User: The target is the DUF2442 domain-containing protein from Oscillochloridaceae, and the binder is an antibody Fv.
Target sequence: MQLMDIVAVELIEDFRVRLTFSDHTMREVDLWPYIRRGPIFARVRDDTSFFRQIEIRDGTIAWPNGADIDPNVLYYPDLQPAGWEHDRAPAS
Starting binder, the first template: VH: EVQLVESGGGVVQPGGSLRLSCVASGFKVSDYHMNWVRQAPGKGLEWVAFVHGGSDNKYYAESVRGRFTISRDDSKNTVFLQMDSLRPEDTAIYYCAKDLYGLIVIYYGMNLDHWGQGTLVTVSS VL: QSALTQPASVSGSPGQSITISCTGTSSDIVDLFFVSWYRQHPGEAPKAIIFDATKRASGISNRFSGSKFGNTASLTISGLQAEDEADYYCAARSRKNQALFGGGTKVTVL

Predicted starting complex, target first:
């Protein structure tokens, strides 16, 4: 398994982003399944202006409070969280 | 027409302060990543700082972190560099530069499509 | 040593092609996919030549081309002319969000 870094992120709408990986592939990803749980993601999912402070830190996407998401979970389909297709983002 | 005009350079003693201004026209500074780049006499280009378009995310070269502060005033379409605790090695022409990208694109790159003419800062005792 | 290494000088005769290399030498450089190139004539501000490794900036002659392979980016100037005599810098960003310039290459037209 080749380990990937994220080298660009484009904000689309809501929690959807377009990611460019170190192999130059581009993928549109809904971040909701990765941020819907855990106290560290509370501001990320509940505060739109905080979500928009997304940055790239050492090849990960990250927020100022230290929340981050492993790029390999976003790149490889079989590493995605189980059951996320049945969960919907809460209304903001 | 895109233009960037720097001002506020001058001669200052070590330990002194200066505030550089970069007035932009032809685009909104809030829509693009904005950068400061300096060039010491007879030397190459050195990146100093940038601020993301649309956000408050700011980044600094290690050589200036803790001493310099980048900011912008969207109502005046102006980017600032507050330089404190100046040292002789900060002597340079300081350029303001606009990135090709900004508001919704964060990336591991720097594409400076427009540059000002620069303002000279001299730090000497 | 800069994390982006360029030759100190390159020379050529009018009409020849020259190539300037830019090599990432630090583990902090993720990828030269977004490398950019700048030209600086004496006493002037830098001017963009190439964006995103291969895209010419507005108003730049098609004599200028950029490429990248592995950890090395290249700027090629074909049909060398006297006005191409200048300093040339590559730039990229590190994994630690430091922007970096190469050390610069002086191009001399013989």
Everything said here about structure and binding is computed by a structural model; it is likely, but no experiment has checked it.

User: I'm thinking about N97L for the binder, on LC (the VL chain, numbered sequentially from its first residue). Worth it?

Reply: Probably not; binding is predicted to fall sharply. Asn97 sits in CDR-L3, where it makes only a slight contact with the target's Ile56. With Leu97 the model finds no binding pose it can trust, so there are no new contacts to read. Leu replaces a polar amide with a nonpolar chain, but so light a contact doesn't explain so large a drop. The template stays as it is.

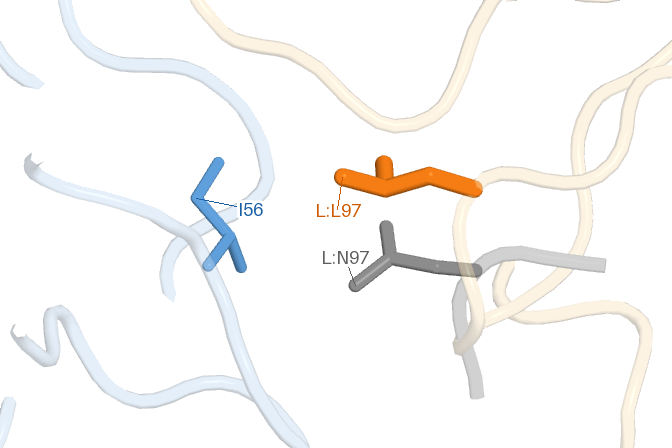
N97L on LC, with the old side chain in gray, the new one in orange and the target's Ile56 in blue. The close-ups each come from a single predicted structure, whose polar contacts are dashed; the description keeps to bonds found in a majority of the models.

User: Rank the double mutant N57Q on HC (the VH chain, numbered the same way) plus F34I on LC against the template: which binds the target more strongly?

Reply: The template, by a wide margin in the prediction. HC Asn57, in CDR-H2, has no steady contact with the target here. LC Phe34, in CDR-L1, packs against the target's Val7 and Ala8. The mutant gives no reliable pose. Ile34 lacks the aromatic ring that covers those two residues, which may contribute, but the two mutations come together and the blame can't be divided. Neither is kept.

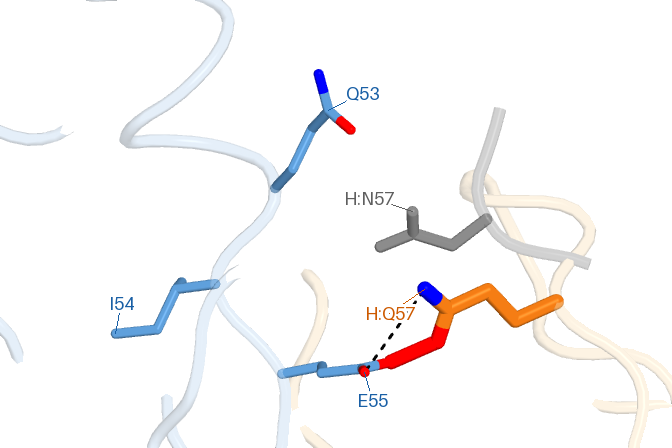
N57Q on HC, with the target's Gln53, Ile54 and Glu55.

User: Would you be able to tell me whether Y107W on HC with D31T on LC damages the interface between this binder and the target?

Reply: Yes, binding likely suffers, and badly. HC Tyr107, in CDR-H3, packs on the target's Ala8. LC Asp31, in CDR-L1, hydrogen-bonds to the target's His24 and packs against it. In the mutant neither contact can be placed with confidence. Trp is bulkier than Tyr and may crowd the spot beside Ala8, but the pair doesn't show which mutation does the harm. The template is unchanged.

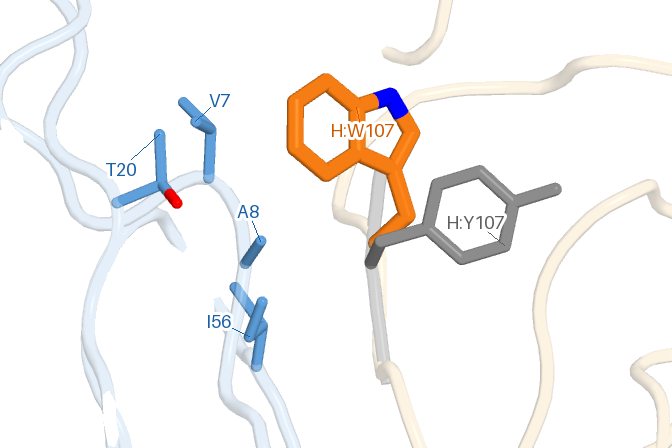
Y107W on HC, with the target's Val7, Ala8, Thr20 and Ile56.

User: Is the effect of F33R plus K96D, both on LC, positive, negative or null for affinity?

Reply: Negative, and strongly so in the prediction. Phe33, in CDR-L1, packs on the target's His24, while Lys96, in CDR-L3, has no steady contact with the target. The model loses its confident pose when both change. Arg33 gives up the aromatic ring that lies against His24, a plausible part of the cost, though K96D also reverses a charge and its share is unknown. Both mutations are dropped.

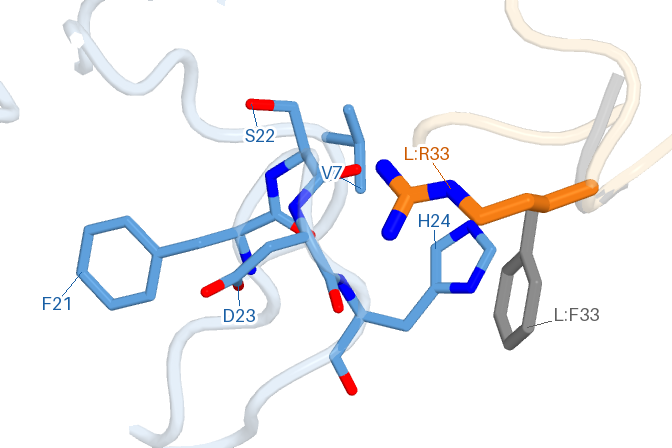
F33R on LC, laid onto the template's pose, with the target's Val7, Phe21, Ser22, Asp23 and His24.

User: Does Y108F on HC make the binder–target association less stable?

Reply: Yes, the association is predicted to become less stable, a plain loss. Tyr108 is in CDR-H3. Its backbone pairs with the backbone of the target's Val7, its ring packs on Val7 and Ile56, and its side chain hydrogen-bonds to the backbone of Asp58 and Gly59. Phe keeps the ring but has no hydroxyl for those last bonds. That may matter, but with no dependable pose for the mutant, the contacts can't settle it. Tyr108 stays.

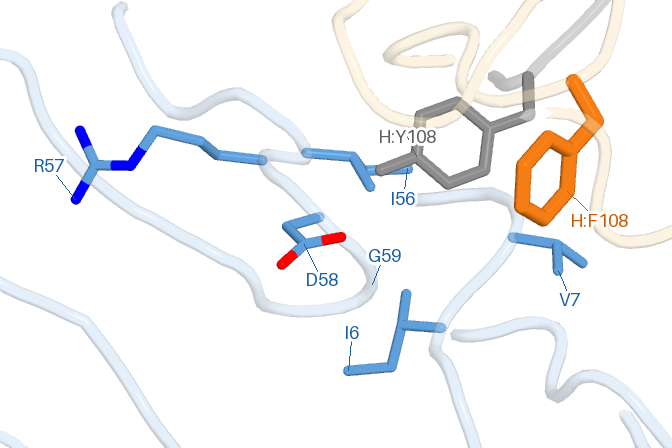
Y108F on HC, with the target's Ile6, Val7, Ile56, Arg57, Asp58 and Gly59.

User: Before I put V105N on HC on the order sheet, tell me: does it hurt binding to the target?

Reply: Yes, binding is predicted to suffer heavily. Val105, in CDR-H3, packs against the target's Glu10. Asn trades its nonpolar surface for a polar amide, which may weaken that packing, and the model can no longer place the mutant with confidence. One packing contact seems too little to account for the whole drop. The template keeps Val105.

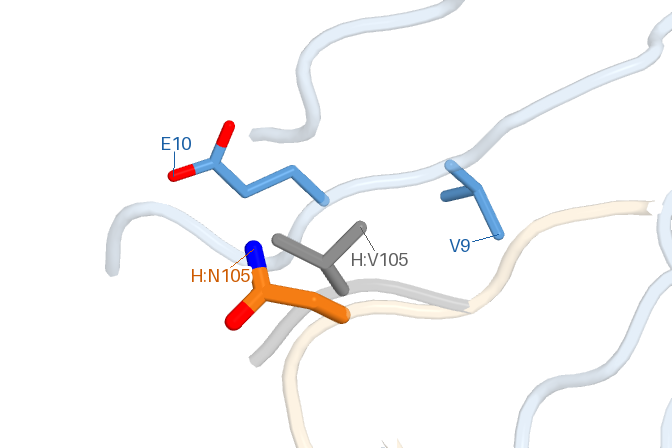
V105N on HC, with the target's Val9 and Glu10.

User: What about F33T on LC, this time alone. Worth it?

Reply: Probably not; a large fall in binding is predicted. In the template, Phe33 rests on the target's His24. Thr is much smaller and has no aromatic ring, so it probably covers His24 poorly. No trustworthy pose emerges for the mutant. Unlike F33R, this change comes with no partner, so the predicted loss belongs to position 33 itself. Phe33 remains.

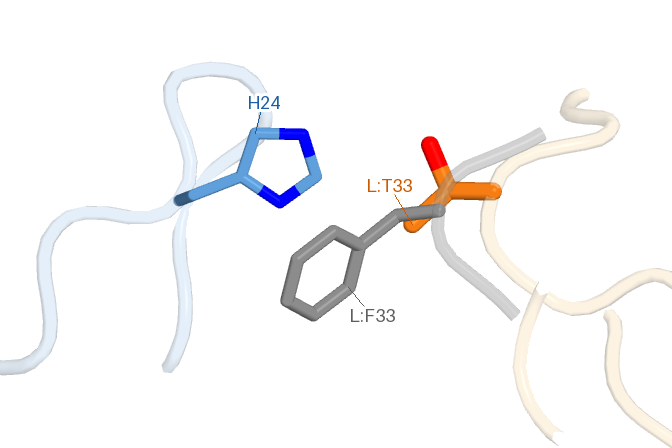
F33T on LC, with the target's His24.

User: Rank F33V plus R95F, both on LC, against the template: which is the stronger binder?

Reply: The template is predicted to bind far more strongly. Phe33 contributes its packing on the target's His24. Arg95, in CDR-L3, forms a salt bridge with the target's Asp5, and its side chain also hydrogen-bonds to the backbone of Asp58 and packs there. Phe95 carries no charge, so it can't replace the salt bridge. That probably hurts, but the loss of the ring at 33 may too, and the mutant's pose is too uncertain to separate them. Neither mutation goes forward.

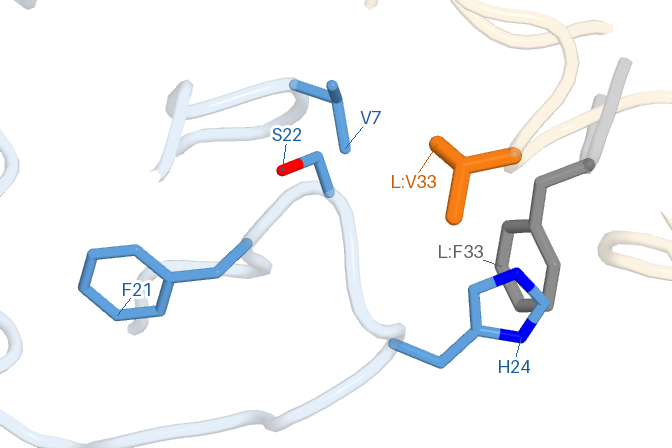
F33V on LC, with the target's Val7, Phe21, Ser22 and His24.

User: Can you tell me whether N97Y on LC damages the interface?

Reply: Yes, it likely does, with a large predicted loss. Asn97 touches the target's Ile56 only lightly in the template, and the model reaches no firm pose with Tyr97. Tyr is far larger than Asn, so crowding is a reasonable guess, but the contacts don't show it. Asn97 is retained.

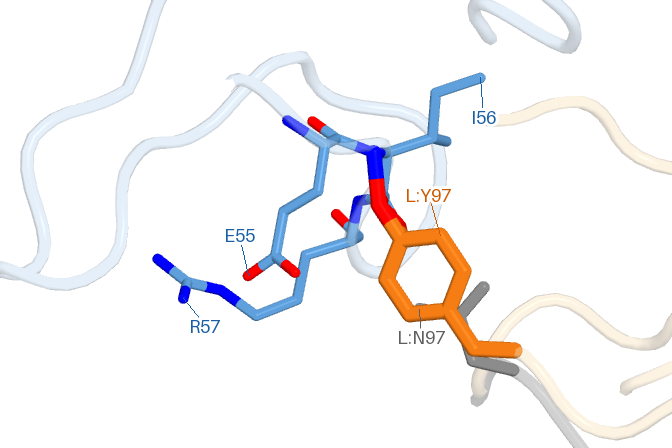
N97Y on LC, with the target's Glu55, Ile56 and Arg57.

User: Back to HC position 108. Is the effect of Y108L on affinity positive, negative or null?

Reply: Positive; a plain gain is predicted. Leu108 keeps the backbone pairing with the target's Val7 and still packs on Val7 and Ile56. The side-chain hydrogen bonds to Asp58 and Gly59 disappear, and nearby HC Ile106 loses its packing on Val9. The gain despite those losses suggests that a compact aliphatic side chain suits the nonpolar Val7 and Ile56, and that the hydroxyl isn't essential. Y108L joins the template.

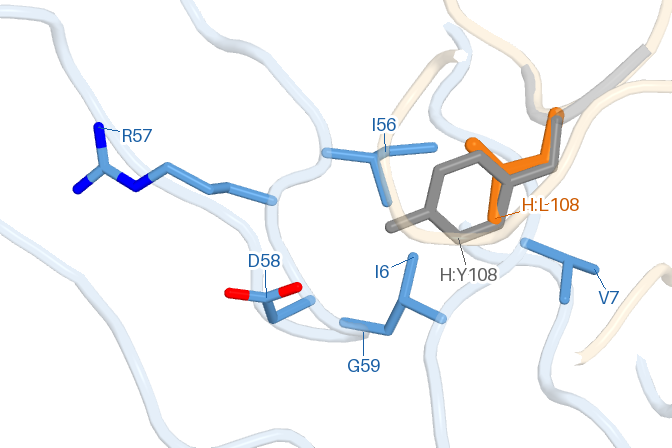
Y108L on HC, with the target's Ile6, Val7, Ile56, Arg57, Asp58 and Gly59.

User: With Leu108 in place, does N57I on HC make the association less stable?

Reply: Yes, much less stable, according to the prediction. In the current template, the side chain of Asn57 hydrogen-bonds to the backbone of the target's Gln53, a contact not seen steadily in the starting design. Ile has no polar group in its side chain to make that bond, which probably explains part of the loss. The mutant has no confident pose. Asn57 stays.

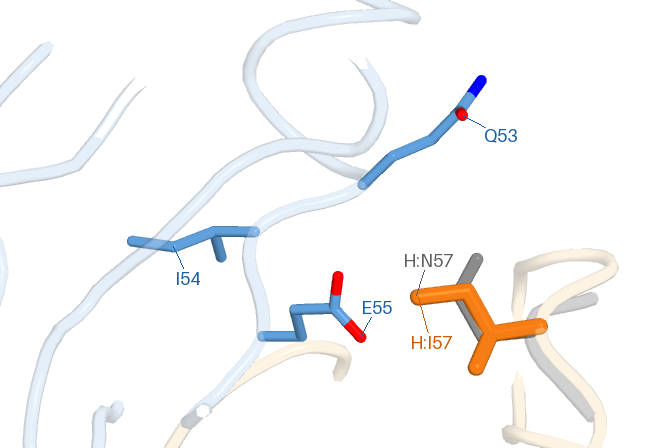
N57I on HC, laid onto the template's pose, with the target's Gln53, Ile54 and Glu55.

User: Before D31S and F33Y, both on LC, go on the order sheet: do they hurt binding?

Reply: No, together they are predicted to help, a plain improvement. Ser31 keeps the hydrogen bond to the target's His24 but loses Asp31's packing there. Tyr33 still packs on His24 and now reaches Thr20 and Met26 as well, while LC Lys68 gains packing on His24. Tyr keeps the aromatic ring, and its wider contact may be what helps, but the mutations aren't tested apart, so the credit is shared. Both enter the template.

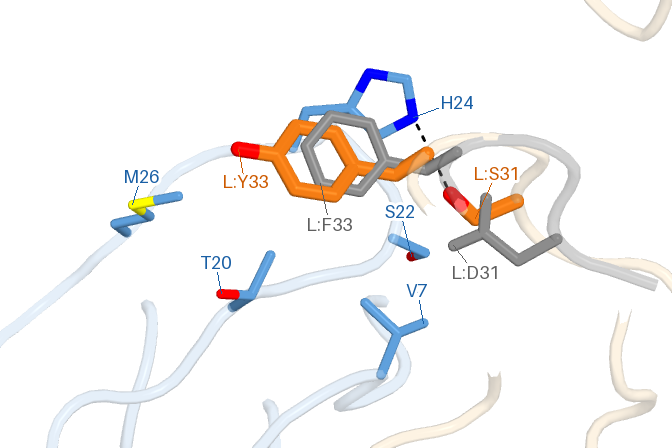
D31S and F33Y on LC, with the target's Val7, Thr20, Ser22, His24 and Met26.

User: I'm considering R95G on LC. Worth it?

Reply: Probably not; binding is predicted to drop steeply. Arg95 holds the salt bridge with the target's Asp5 and the hydrogen bond and packing at Asp58. Gly has no side chain to do any of this, the likely reason for the loss, and the mutant can't be placed reliably. This mutation stands alone, so the result points directly to Arg95, which is kept.

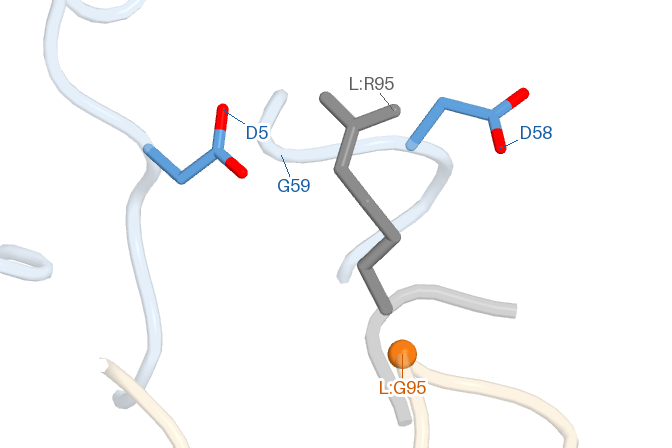
R95G on LC, laid onto the template's pose, with the target's Asp5, Asp58 and Gly59.

User: Rank L108F on HC against the template: which binds more strongly?

Reply: The template, by a large predicted margin. Leu108 packs on the target's Val7 and Ile56 beside its backbone pairing with Val7. Phe is nonpolar too, so polarity isn't the problem; its bulkier, flat ring may simply fit worse. The model gives no solid pose to confirm that, but Phe also loses to Tyr at this position. Leu108 holds its place.

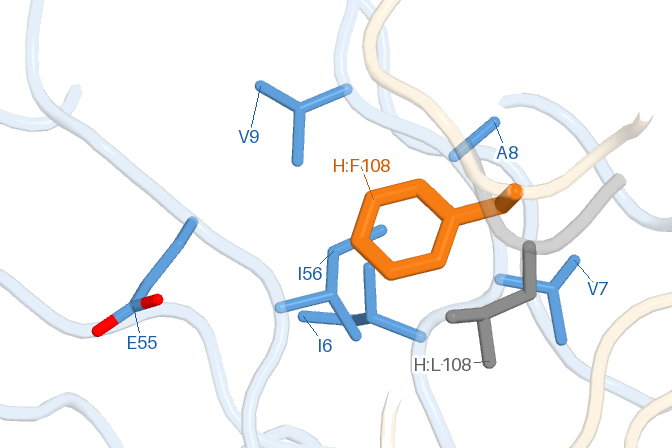
L108F on HC, laid onto the template's pose, with the target's Ile6, Val7, Ala8, Val9, Glu55 and Ile56.

User: Does N97D on LC damage the interface?

Reply: Yes, binding likely suffers greatly. In the current template, Asn97's side chain hydrogen-bonds to the backbone of the target's Ile56. Asp97 loses that bond and keeps only a faint contact with Ile56. Asp is close to Asn in size but swaps the neutral amide for a negative charge, which seems not to suit this spot. The template keeps Asn97.

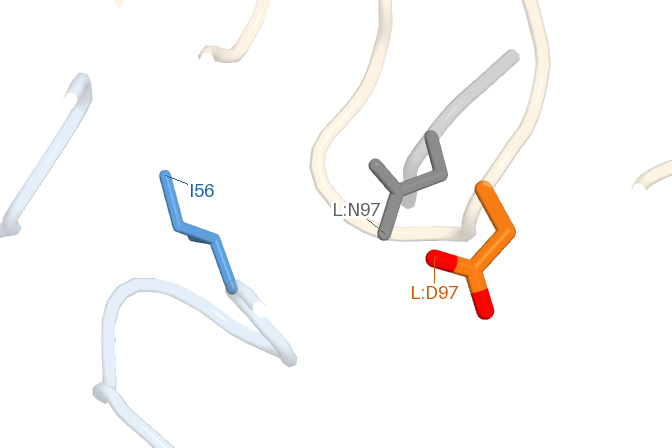
N97D on LC, with the target's Ile56.

User: Is the effect of I104N on HC positive, negative or null?

Reply: Positive, with a plain gain predicted. Ile104, in CDR-H3, pairs through its backbone with the target's Leu11 and packs on it. Asn104 keeps both contacts and adds a hydrogen bond to the target's Arg52, a likely source of the gain, since Ile's side chain can't form one. HC Ile106 also packs on Val9 again and on Ile54, while LC Lys68 loses its packing on His24. I104N is carried forward.

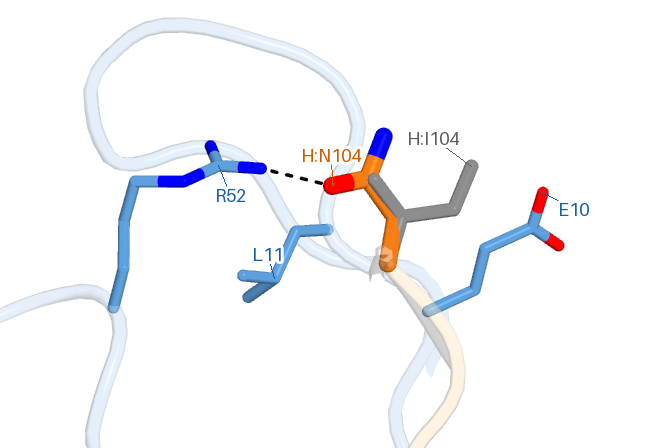
I104N on HC, with the target's Glu10, Leu11 and Arg52.

User: Does Y107R on HC make the association less stable?

Reply: Yes, far less stable, by prediction. Tyr107 packs on the target's Ala8. Arg replaces its aromatic ring with a flexible, positively charged chain, probably a poor match for a small nonpolar residue. No pose can be trusted for the mutant, so the contacts don't confirm this. Tyr107 stays.

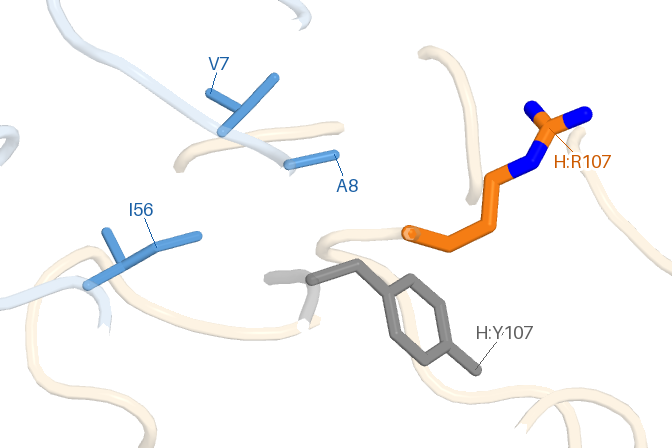
Y107R on HC, laid onto the template's pose, with the target's Val7, Ala8 and Ile56.

User: So which design is the best overall?

Reply: The template as it now stands, with I104N and Y108L on HC and D31S and F33Y on LC. It is predicted to bind far more strongly than the starting design, and its modelled interface is confident.
Best design: VH: EVQLVESGGGVVQPGGSLRLSCVASGFKVSDYHMNWVRQAPGKGLEWVAFVHGGSDNKYYAESVRGRFTISRDDSKNTVFLQMDSLRPEDTAIYYCAKDLYGLNVIYLGMNLDHWGQGTLVTVSS VL: QSALTQPASVSGSPGQSITISCTGTSSDIVSLYFVSWYRQHPGEAPKAIIFDATKRASGISNRFSGSKFGNTASLTISGLQAEDEADYYCAARSRKNQALFGGGTKVTVL

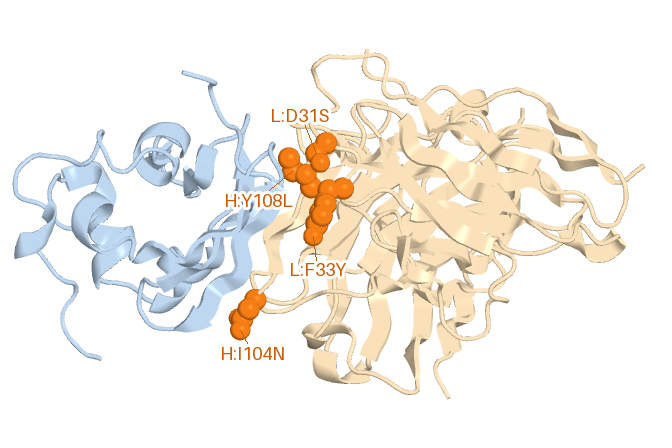
The whole complex, with the target in pale blue, the binder in pale orange and the side chains that differ from the start as orange spheres.

User: What does this target want from a binder?

Reply: The predictions favor a CDR-H3 that runs its backbone along the target's Val7, Val9 and Leu11, through HC positions 108, 106 and 104. At 108, Leu is preferred to Tyr, and Phe should be avoided. At 104, a polar Asn that reaches Arg52 beats Ile. Val105 and Tyr107 are best left alone: Asn fails at 105 and Arg at 107, while Trp at 107 fails only alongside another mutation. HC Ile106 packs on several target residues but is never varied.

In CDR-H2, keep Asn57 for its bond to the backbone of Gln53; Ile fails there, and Gln fails in a pair. HC Tyr59, bonded to Glu55, is untested.

On LC, position 33 wants an aromatic ring against His24. Thr fails alone, Arg and Val fail in pairs, and Tyr does well together with Ser31, which keeps a hydrogen bond to His24. Phe34 packs on Val7 and Ala8, and its one replacement, Ile, fails in a pair. Arg95 should keep its positive charge for Asp5: Gly fails alone, Phe in a pair. Lys96 forms a salt bridge with Asp58 in the best design, so a negative charge there looks unwise, though Asp is tried only in a pair. Asn97 should stay, since Leu, Tyr and Asp all lose heavily.